User: The target is a PqqD family peptide modification chaperone from Pontixanthobacter, possibly a single domain of it, and the binder is an antibody Fv.

Target sequence: MSAIRKASGEFIETDVDDETIIVSLASGELFSVKETGLAIWKLIDGSRDRGQLITALSAAYSVDETEIAYDIDAFLTDAARAGLLA

Starting design: VH: QVQLVQSGGGLVQPGGSLRVSCAASGFTLSQYIMDWVRQAPGKGFEWVGRSAYFGGEETTEYAASVRGRFTISRHTSEDLLYLELNTVKTEDTAVYFCARYPEPIFLGYDGRPTIAIWGQGTMVTVSS VL: DIQMTQSPSSVSASVGDRVIITCRASQGISNYLAWYQQKPGRAPRLLIYDASTLQSGVPSRFSGRGSGTEFTLTINSLQPEDFATYYCQQYYSYPLTFGGGTKVEIK

Predicted complex (target, then binder):
């Protein structure tokens, strides 16, 4: 599985308190990313594939990989559809 | 109108193989998480597996009962989802449903999606 | 794997009755619990997700409650079209698992 990268240049983002607001430049849609989604978003830096994201977050939050894998699959699918992943 | 239209299925001998198909209508398959779920005659449901698609790549999860024997795949340009059943056993006899997750509205992870739309089901009978 | 136990396995009821179906998880699943309705020979229909959120188009006589390990589906005034089998399902972790079903039958 290839390392996961953000589609730099296709969105803008702004941190507000405990969340990040992302605006798609293509669609103008606005997304609020917080809690688990924000943790996933912050780890997408082009250095990790799906398995590496699961391992990192499982360790960071002391949760089973089968639990966090569900969240990661859902988040990555949403982010890809929104045009936020390369 | 969003629909999942299934085809394939039928009778297969133990140890054999067959493929069931699920056609997406009214949406782009590559934008959605898709599951296969089965229901043995007169029984409840068993989740078979999941296909998620992102970054131009498919990732899959399988129930232990089918891992290594079943394969989920996509033909994304044709909006088709497949389940290939290999080395089948009599306990694989069931109606197989493909299932789509809800419209992805990108919000933070304060809620998880679950199955929202089901295909009509395809009967697979494993008998000698 | 998380086991989901439904009770009762069946219930006989009349139109207008209140029906309560219970689902228990073998470990905590937060509110990641869905309820489905299935009529014979048909695909299931999602009724409730996140334990208590009504799916669009589902009548308000259906309601869900619970978190952690104990969940209920309530039908507050049973209608003729509600005679069906009901299933709970957890989506807390892989593998996804379902309850054994509760058949609601006409008395």
């Amino acid at each position: 599985m290839s390392a996961i990268r953000k589609a730099s240049g296709e969105f803008i983002e702004t941190d507000v308190d405990d969340e990040t607001i992302i605006v798609s430049l293509a669609s103008g849609e606005l997304f609020s990313v917080k809690e688990t989604g924000l943790a996933i978003w912050k780890l997408i830096d082009g250095s990790r594939d799906r398995g590496q994201l699961i391992t990192a977050l499982s360790a960071a939050y002391s949760v089973d990989e089968t639990e966090i894998a569900y969240d990661i699959d859902a988040f990555l699918t949403d982010a890809a559809r929104a045009g936020l992943l390369a | 109108q969003v629909q999942l239209v299934q085809s394939g299925g039928g009778l297969v001998q133990p140890g054999g193989s067959l493929r069931v198909s699920c056609a997406a209508s009214g949406f782009t398959l590559s934008q959605y998480i898709m599951d296969w779920v089965r229901q043995a005659p007169g029984k409840g449901f068993e989740w078979v597996g999941r296909s998620a698609y992102f970054g131009g790549e498919e990732t899959t999860e399988y129930a232990a009962s089918v891992r290594g024997r079943f394969t989920i795949s996509r033909h994304t340009s044709e909006d088709l989802l497949y389940l290939e059943l290999n080395t089948v056993k009599t306990e694989d006899t069931a109606v197989y449903f493909c299932a789509r997750y809800p419209e992805p509205i990108f919000l933070g992870y304060d809620g998880r999606p679950t199955i929202a739309i089901w295909g009509q089901g395809t009967m697979v009978t494993v008998s000698s | 794997d998380i086991q989901m136990t439904q009770s009762p396995s069946s219930v006989s009821a009349s139109v207008g009755d209140r029906v309560i179906i219970t689902c228990r998880a073998s470990q905590g699943i937060s509110n990641y619990l869905a309820w489905y309705q299935q009529k014979p020979g048909r695909a299931p229909r999602l009724l409730i997700y996140d334990a208590s959120t009504l799916q669009s188009g589902v009548p308000s006589r259906f309601s869900g409650r619970g978190s952690g390990t104990e969940f209920t589906l309530t039908i507050n005034s049973l209608q003729p079209e509600d005679f069906a089998t009901y299933y709970c399902q957890q989506y807390y972790s892989y593998p996804l698992t379902f309850g054994g079903g509760t058949k609601v039958e006409i008395k």

Where is the site?

Model: It centers on the target helix running from Thr66 to Ala82, with contributions from Arg50, the strand from Leu30 to Val33, the loop after it and both ends of the chain. Numbering is sequential along each chain, and antibody residues are marked heavy or light. All structures and outcomes here come from computation, and none is an experimental measurement.

User: How does the first trial, light p.Tyr91Glu with light p.Leu96Phe, fare?

Model: It ranks far lower than the start, which remains the baseline, meaning the best design so far. Both original CDR-L3 residues rest against target Tyr70. The edited antibody has no reliable pose, so it is only an inference that a new charge or extra bulk beside that ring is poorly tolerated.

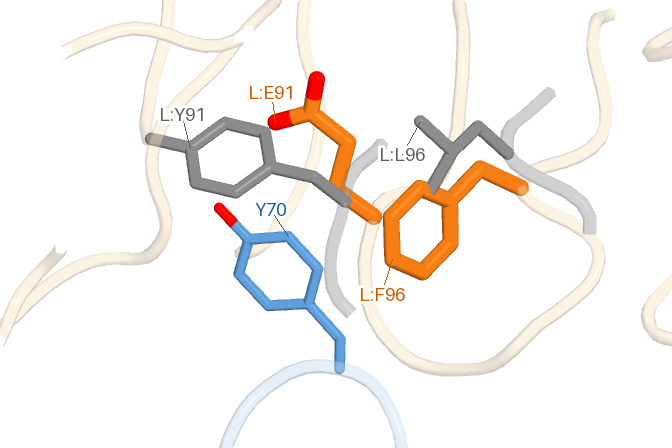
Light p.Tyr91Glu and p.Leu96Phe near target Tyr70, with old side chains in gray, new ones in orange and target residues in blue. Each close-up shows one of several predicted models, with close polar atoms joined by dashes; the text follows the consensus of the predictions, so the two can differ.

User: What about heavy p.Asp110Asn?

Model: The ranking is essentially unchanged, and the baseline stays. In CDR-H3, the aspartate lies against target Lys34, whereas the neutral asparagine hydrogen-bonds to target Glu35. Elsewhere, heavy Tyr101 gains a hydrogen bond to target Tyr70 and heavy Gly108 loses one to target Ser32, so gains and losses may cancel.

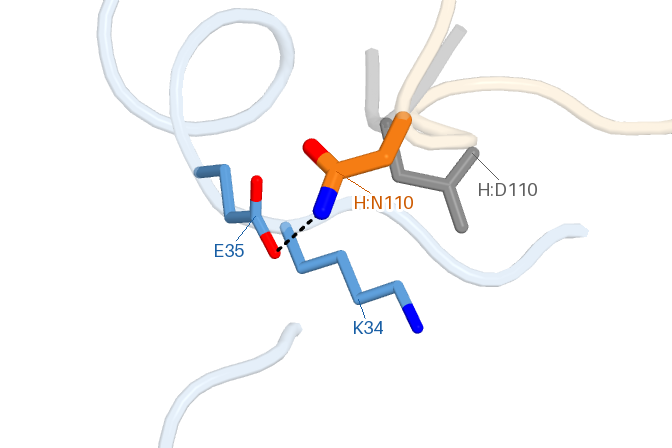
Heavy p.Asp110Asn with target Lys34 and Glu35.

User: And heavy p.Tyr53Ser with heavy p.Pro113Ile?

Model: The calculation disfavors the pair, so it is dropped. Heavy position 53, in CDR-H2, only grazes target Thr77 either way. In CDR-H3, isoleucine keeps the backbone hydrogen bond to target Tyr70 but loses proline's contact with target Ala74. Proline's rigid ring may help shape the loop, though the edits are not separated.

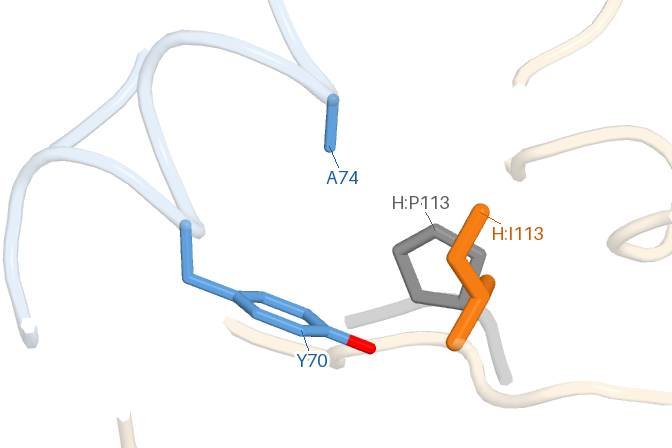
Heavy p.Pro113Ile with target Tyr70 and Ala74.

User: What happens with heavy p.Phe54Tyr and light p.Tyr92Phe?

Model: This design is predicted to bind more tightly and becomes the baseline. Heavy Phe54, in CDR-H2, touches target Leu76. Tyrosine keeps that contact, reaches target Met1, Ile4 and Thr77, and hydrogen-bonds to target Asp73, as suits a ring with a polar tip. Light Phe92, in CDR-L3, stays against target Glu67 but gives up the hydrogen bond. The heavy edit looks the likelier contributor, although it is not isolated.

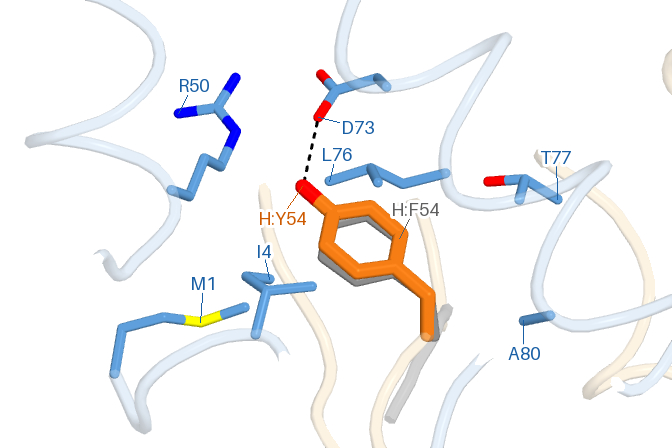
Heavy p.Phe54Tyr with target Met1, Ile4, Asp73, Leu76 and Thr77.

User: How about heavy p.Glu57Ile with heavy p.Glu103Ile?

Model: They rank far lower and are discarded. Heavy Glu57, in CDR-H2, hydrogen-bonds to the side chain and backbone of target Ser2, while heavy Glu103, in CDR-H3, just brushes target Arg81. An isoleucine side chain cannot make such bonds, but without a dependable new pose the cause is uncertain.

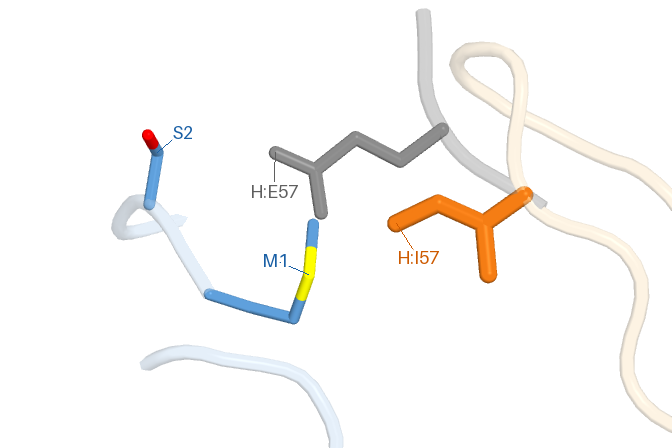
Heavy p.Glu57Ile with target Met1 and Ser2.

User: What do heavy p.Tyr54Met and light p.Leu96Trp do?

Model: Predicted binding is far weaker, and the baseline holds. The edits remove the ring that bonds to target Asp73 and put a much larger side chain where leucine meets target Tyr70. No trustworthy pose emerges. Both trials enlarging light Leu96 end this way, which suggests crowding, though each includes another edit.

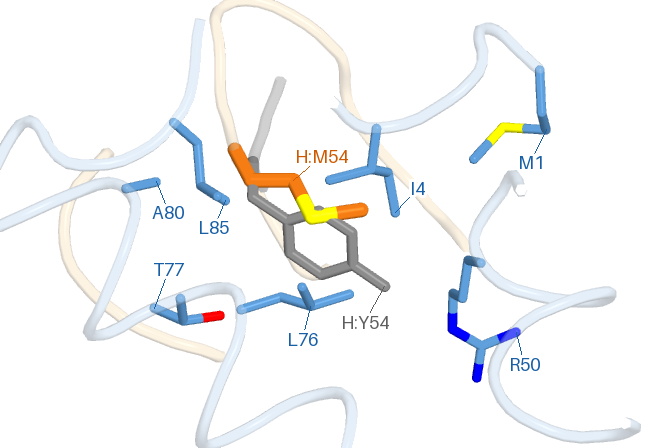
Heavy p.Tyr54Met with target Met1, Ile4, Leu76 and Thr77.

User: And heavy p.Tyr54Ser with heavy p.Phe106Leu?

Model: This pair ranks lower and is not kept. Heavy Ser54 touches target Arg50 and Leu76 but lacks tyrosine's reach and its bond to target Asp73. In CDR-H3, heavy Phe106 spans target Phe31, Asp78, Ala79 and Ala82, of which leucine retains only Phe31. Reduced packing at either position could be responsible.

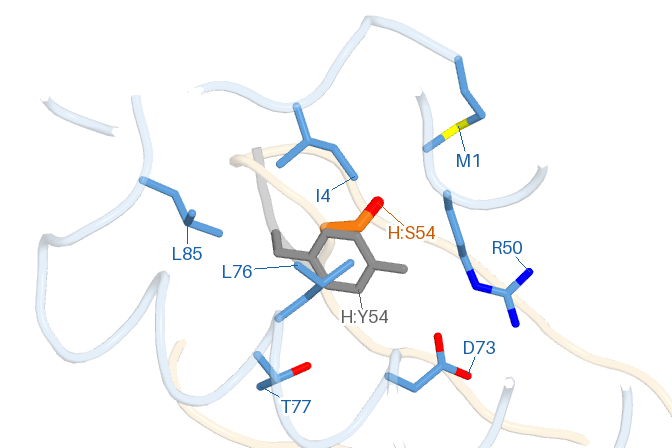
Heavy p.Tyr54Ser with target Ile4, Arg50, Asp73 and Leu76.

User: What comes of heavy p.Gly55Tyr with heavy p.Leu107Tyr?

Model: They are disfavored by the calculation, leaving the baseline in place. Heavy Gly55, in CDR-H2, hardly reaches target Ala86, while tyrosine lies against target Leu85 and Ala86. Heavy position 107, in CDR-H3, makes only glancing contact before and after. Meanwhile heavy Tyr54 loses its hold on target Asp73 and Thr77, so the added bulk may unsettle existing contacts.

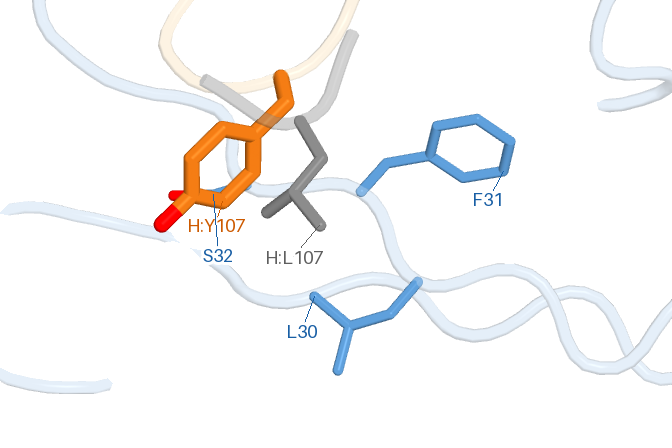
Heavy p.Leu107Tyr with target Leu30, Phe31 and Ser32.

User: How do heavy p.Phe106Ile and light p.Tyr94Phe compare?

Model: They rank about level with the baseline, which stays. Heavy Ile106 gives up phenylalanine's broad packing and merely skims target Asp78. Light Phe94, in CDR-L3, loses the hydrogen bond to target Asp73 but keeps its backbone bond to target Thr66 and its contacts with target Ala69 and Tyr70. The lost interactions seem dispensable, hinting that heavy Ser54 is the costlier edit in the earlier pairing with heavy Leu106.

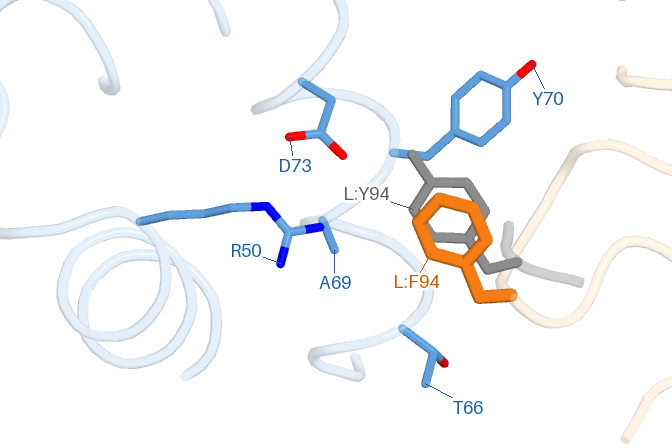
Light p.Tyr94Phe with target Thr66, Ala69, Tyr70 and Asp73.

User: What about heavy p.Ile105Asp with heavy p.Gly108Asn?

Model: The calculation favors them, and both enter the baseline. Neither original CDR-H3 residue has a consistent target contact. Afterward, heavy Asp105 still has none and heavy Asn108 only grazes target Ser32. The contacts do not explain the gain; a change in the loop's preferred shape is one possibility.

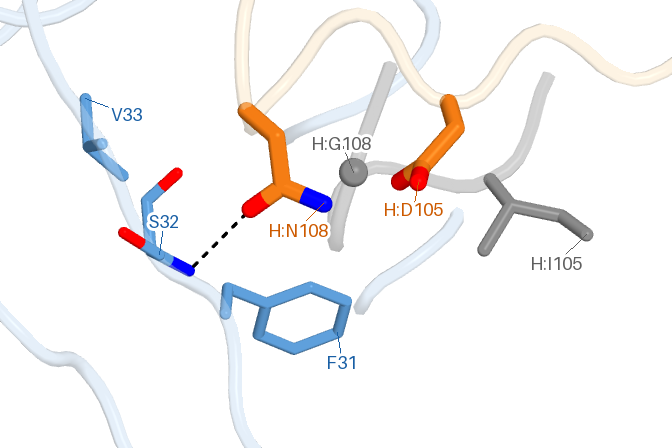
Heavy p.Ile105Asp and p.Gly108Asn with target Phe31, Ser32 and Val33, the old binder overlaid on the new pose.

User: And heavy p.Glu57Asp with heavy p.Asn108Gly?

Model: This version is predicted to bind more weakly and is set aside. Aspartate keeps glutamate's charge but loses the hydrogen bonds to target Ser2, plausibly because it is shorter. Heavy Gly108 gains a backbone hydrogen bond to target Ser32, yet it also undoes part of the previous change, so either edit could carry the cost.

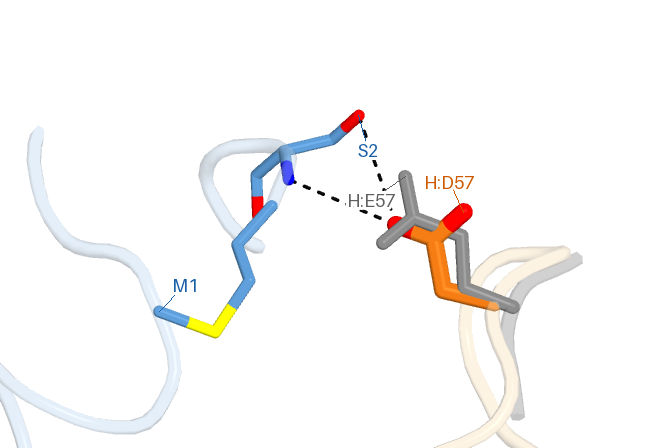
Heavy p.Glu57Asp with target Met1 and Ser2.

User: What does heavy p.Tyr101Leu do?

Model: It ranks higher and is carried forward. As a lone edit, this CDR-H3 substitution earns the credit, but both side chains make only faint contact with target Tyr70, which leaves the gain unexplained. The smaller leucine might let neighboring residues settle more comfortably.

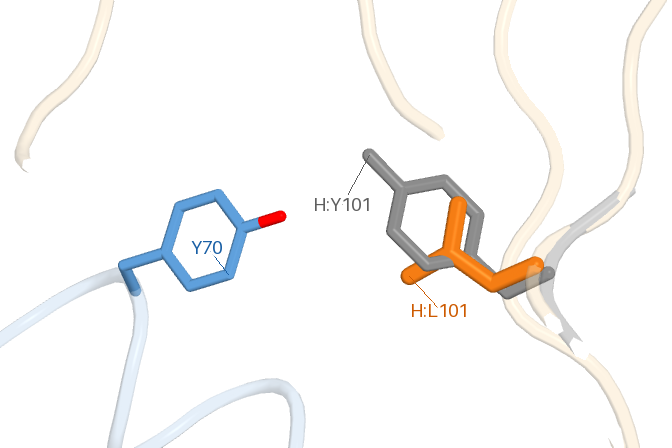
Heavy p.Tyr101Leu with target Tyr70.

User: How about heavy p.Asp105Ile with heavy p.Asn108Gly?

Model: Restoring these starting residues ranks lower, so the baseline stands. Heavy position 105 loses a marginal contact with target Asp78, and heavy position 108 goes from brushing target Ser32 to brushing target Lys34. Such small differences explain little, but the preference for the aspartate and asparagine pair holds with heavy Leu101 present.

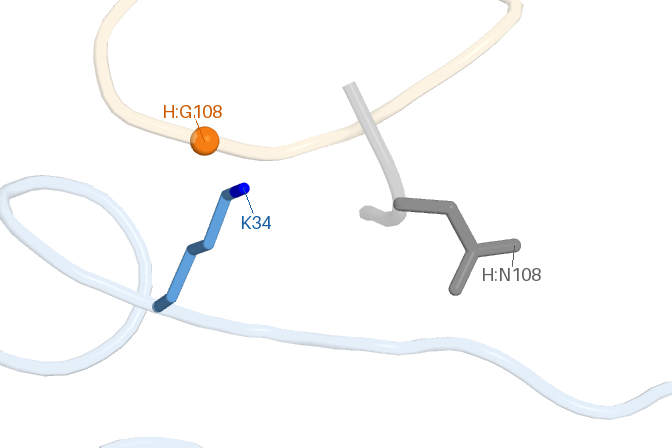
Heavy p.Asn108Gly with target Lys34, the old binder overlaid on the new pose.

User: What happens with heavy p.Gly55Ile and light p.Phe92Gln?

Model: The calculation shows no clear preference, and neither is adopted. Heavy Ile55 adds packing against target Leu85 and Ala86, while light Gln92 trades packing against target Glu67 for a hydrogen bond. Heavy Tyr54 loses its bond to target Asp73 and its contacts with target Met1 and Thr77, perhaps offsetting the additions.

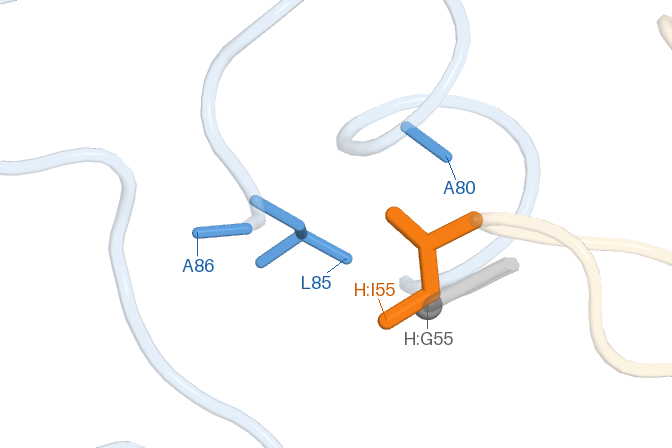
Heavy p.Gly55Ile with target Ala80, Leu85 and Ala86.

User: And heavy p.Thr59Tyr with light p.Phe92Arg?

Model: Tighter binding is predicted, making this the baseline. Heavy position 59, in CDR-H2, lies against target Arg50 before and after, with tyrosine offering a broader face. Light Arg92 keeps the packing against target Glu67 and adds a salt bridge. Pairing opposite charges is a plausible benefit, though the trial cannot divide the credit.

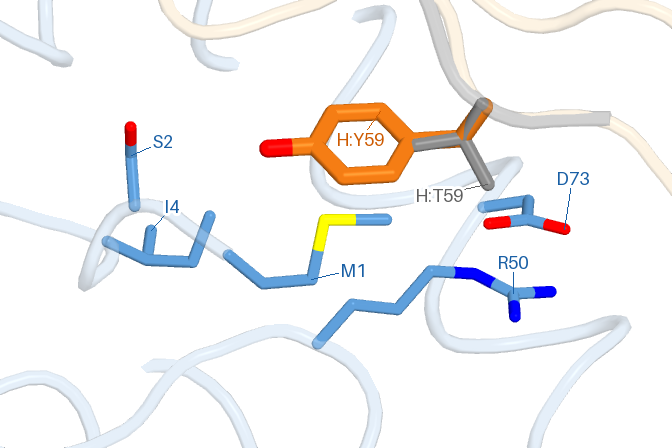
Heavy p.Thr59Tyr with target Ser2, Ile4, Arg50 and Asp73.

User: What do light p.Arg92Tyr and light p.Tyr94Lys do?

Model: They are strongly disfavored by the calculation and are not kept. Light Tyr92 replaces the salt bridge to target Glu67 with a hydrogen bond. Light Lys94 keeps the backbone bond to target Thr66 but loses target Ala69 and Asp73. Despite some gains elsewhere, target Tyr70 loses hydrogen bonds from heavy Arg50 and heavy Pro113, along with packing from light Tyr91. Since the starting design accommodates light Tyr92, lysine is the likelier source of that disruption.

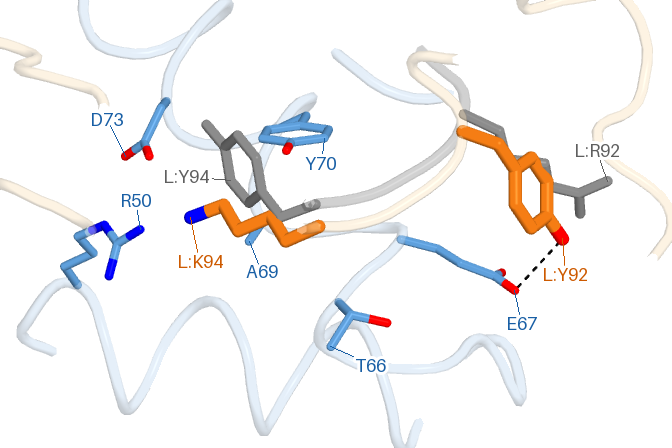
Light p.Arg92Tyr and p.Tyr94Lys with target Thr66, Glu67, Ala69, Tyr70 and Asp73.

User: Which design is best overall?

Model: It is the one carrying heavy p.Phe54Tyr, p.Thr59Tyr, p.Tyr101Leu, p.Ile105Asp and p.Gly108Asn, plus light p.Tyr92Arg. It ranks far higher than the start, and its interface is predicted with confidence.

Final design: VH: QVQLVQSGGGLVQPGGSLRVSCAASGFTLSQYIMDWVRQAPGKGFEWVGRSAYYGGEEYTEYAASVRGRFTISRHTSEDLLYLELNTVKTEDTAVYFCARLPEPDFLNYDGRPTIAIWGQGTMVTVSS VL: DIQMTQSPSSVSASVGDRVIITCRASQGISNYLAWYQQKPGRAPRLLIYDASTLQSGVPSRFSGRGSGTEFTLTINSLQPEDFATYYCQQYRSYPLTFGGGTKVEIK

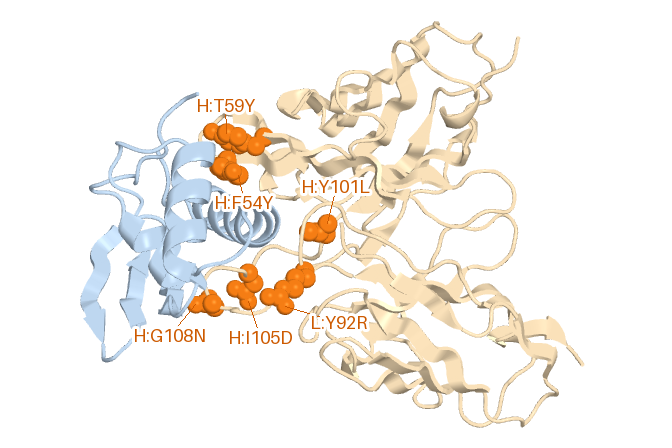
The whole final complex, with the target in pale blue, the binder in pale orange and side chains that differ from the start as orange spheres.

User: What does this target want from a binder?

Model: The predictions favor a close, largely aromatic and nonpolar fit around target Tyr70, supplied by light Tyr91, Tyr94 and Leu96 together with heavy Pro113 and Arg50. Nearby, heavy position 101 ranks higher as leucine than as tyrosine. Positive side chains meet the acidic part of the helix: light Arg92 pairs with target Glu67, and heavy Arg112, which no trial varies, with target Asp71.

In CDR-H2, the favored design has heavy Tyr54 spanning target Ile4, Asp73, Leu76 and Thr77, a long polar heavy Glu57 reaching target Ser2, and an aromatic heavy Tyr59 against target Arg50. In CDR-H3, the polar heavy Asp105 and Asn108 are favored as a pair, even though the aspartate sits near the like charge of target Asp78. In the final model, heavy Leu107 covers target Phe31, Phe75 and Ala79, while heavy Phe106 rests on target Ala74 and Asp78.

The predictions argue against charges at light positions 91 and 94, larger rings at light position 96, losing the ring at heavy position 54, and replacing heavy Glu57 or Pro113. Bulk at heavy position 55 adds contacts without a higher ranking. All these cautions come from paired edits, so each is provisional for its individual position.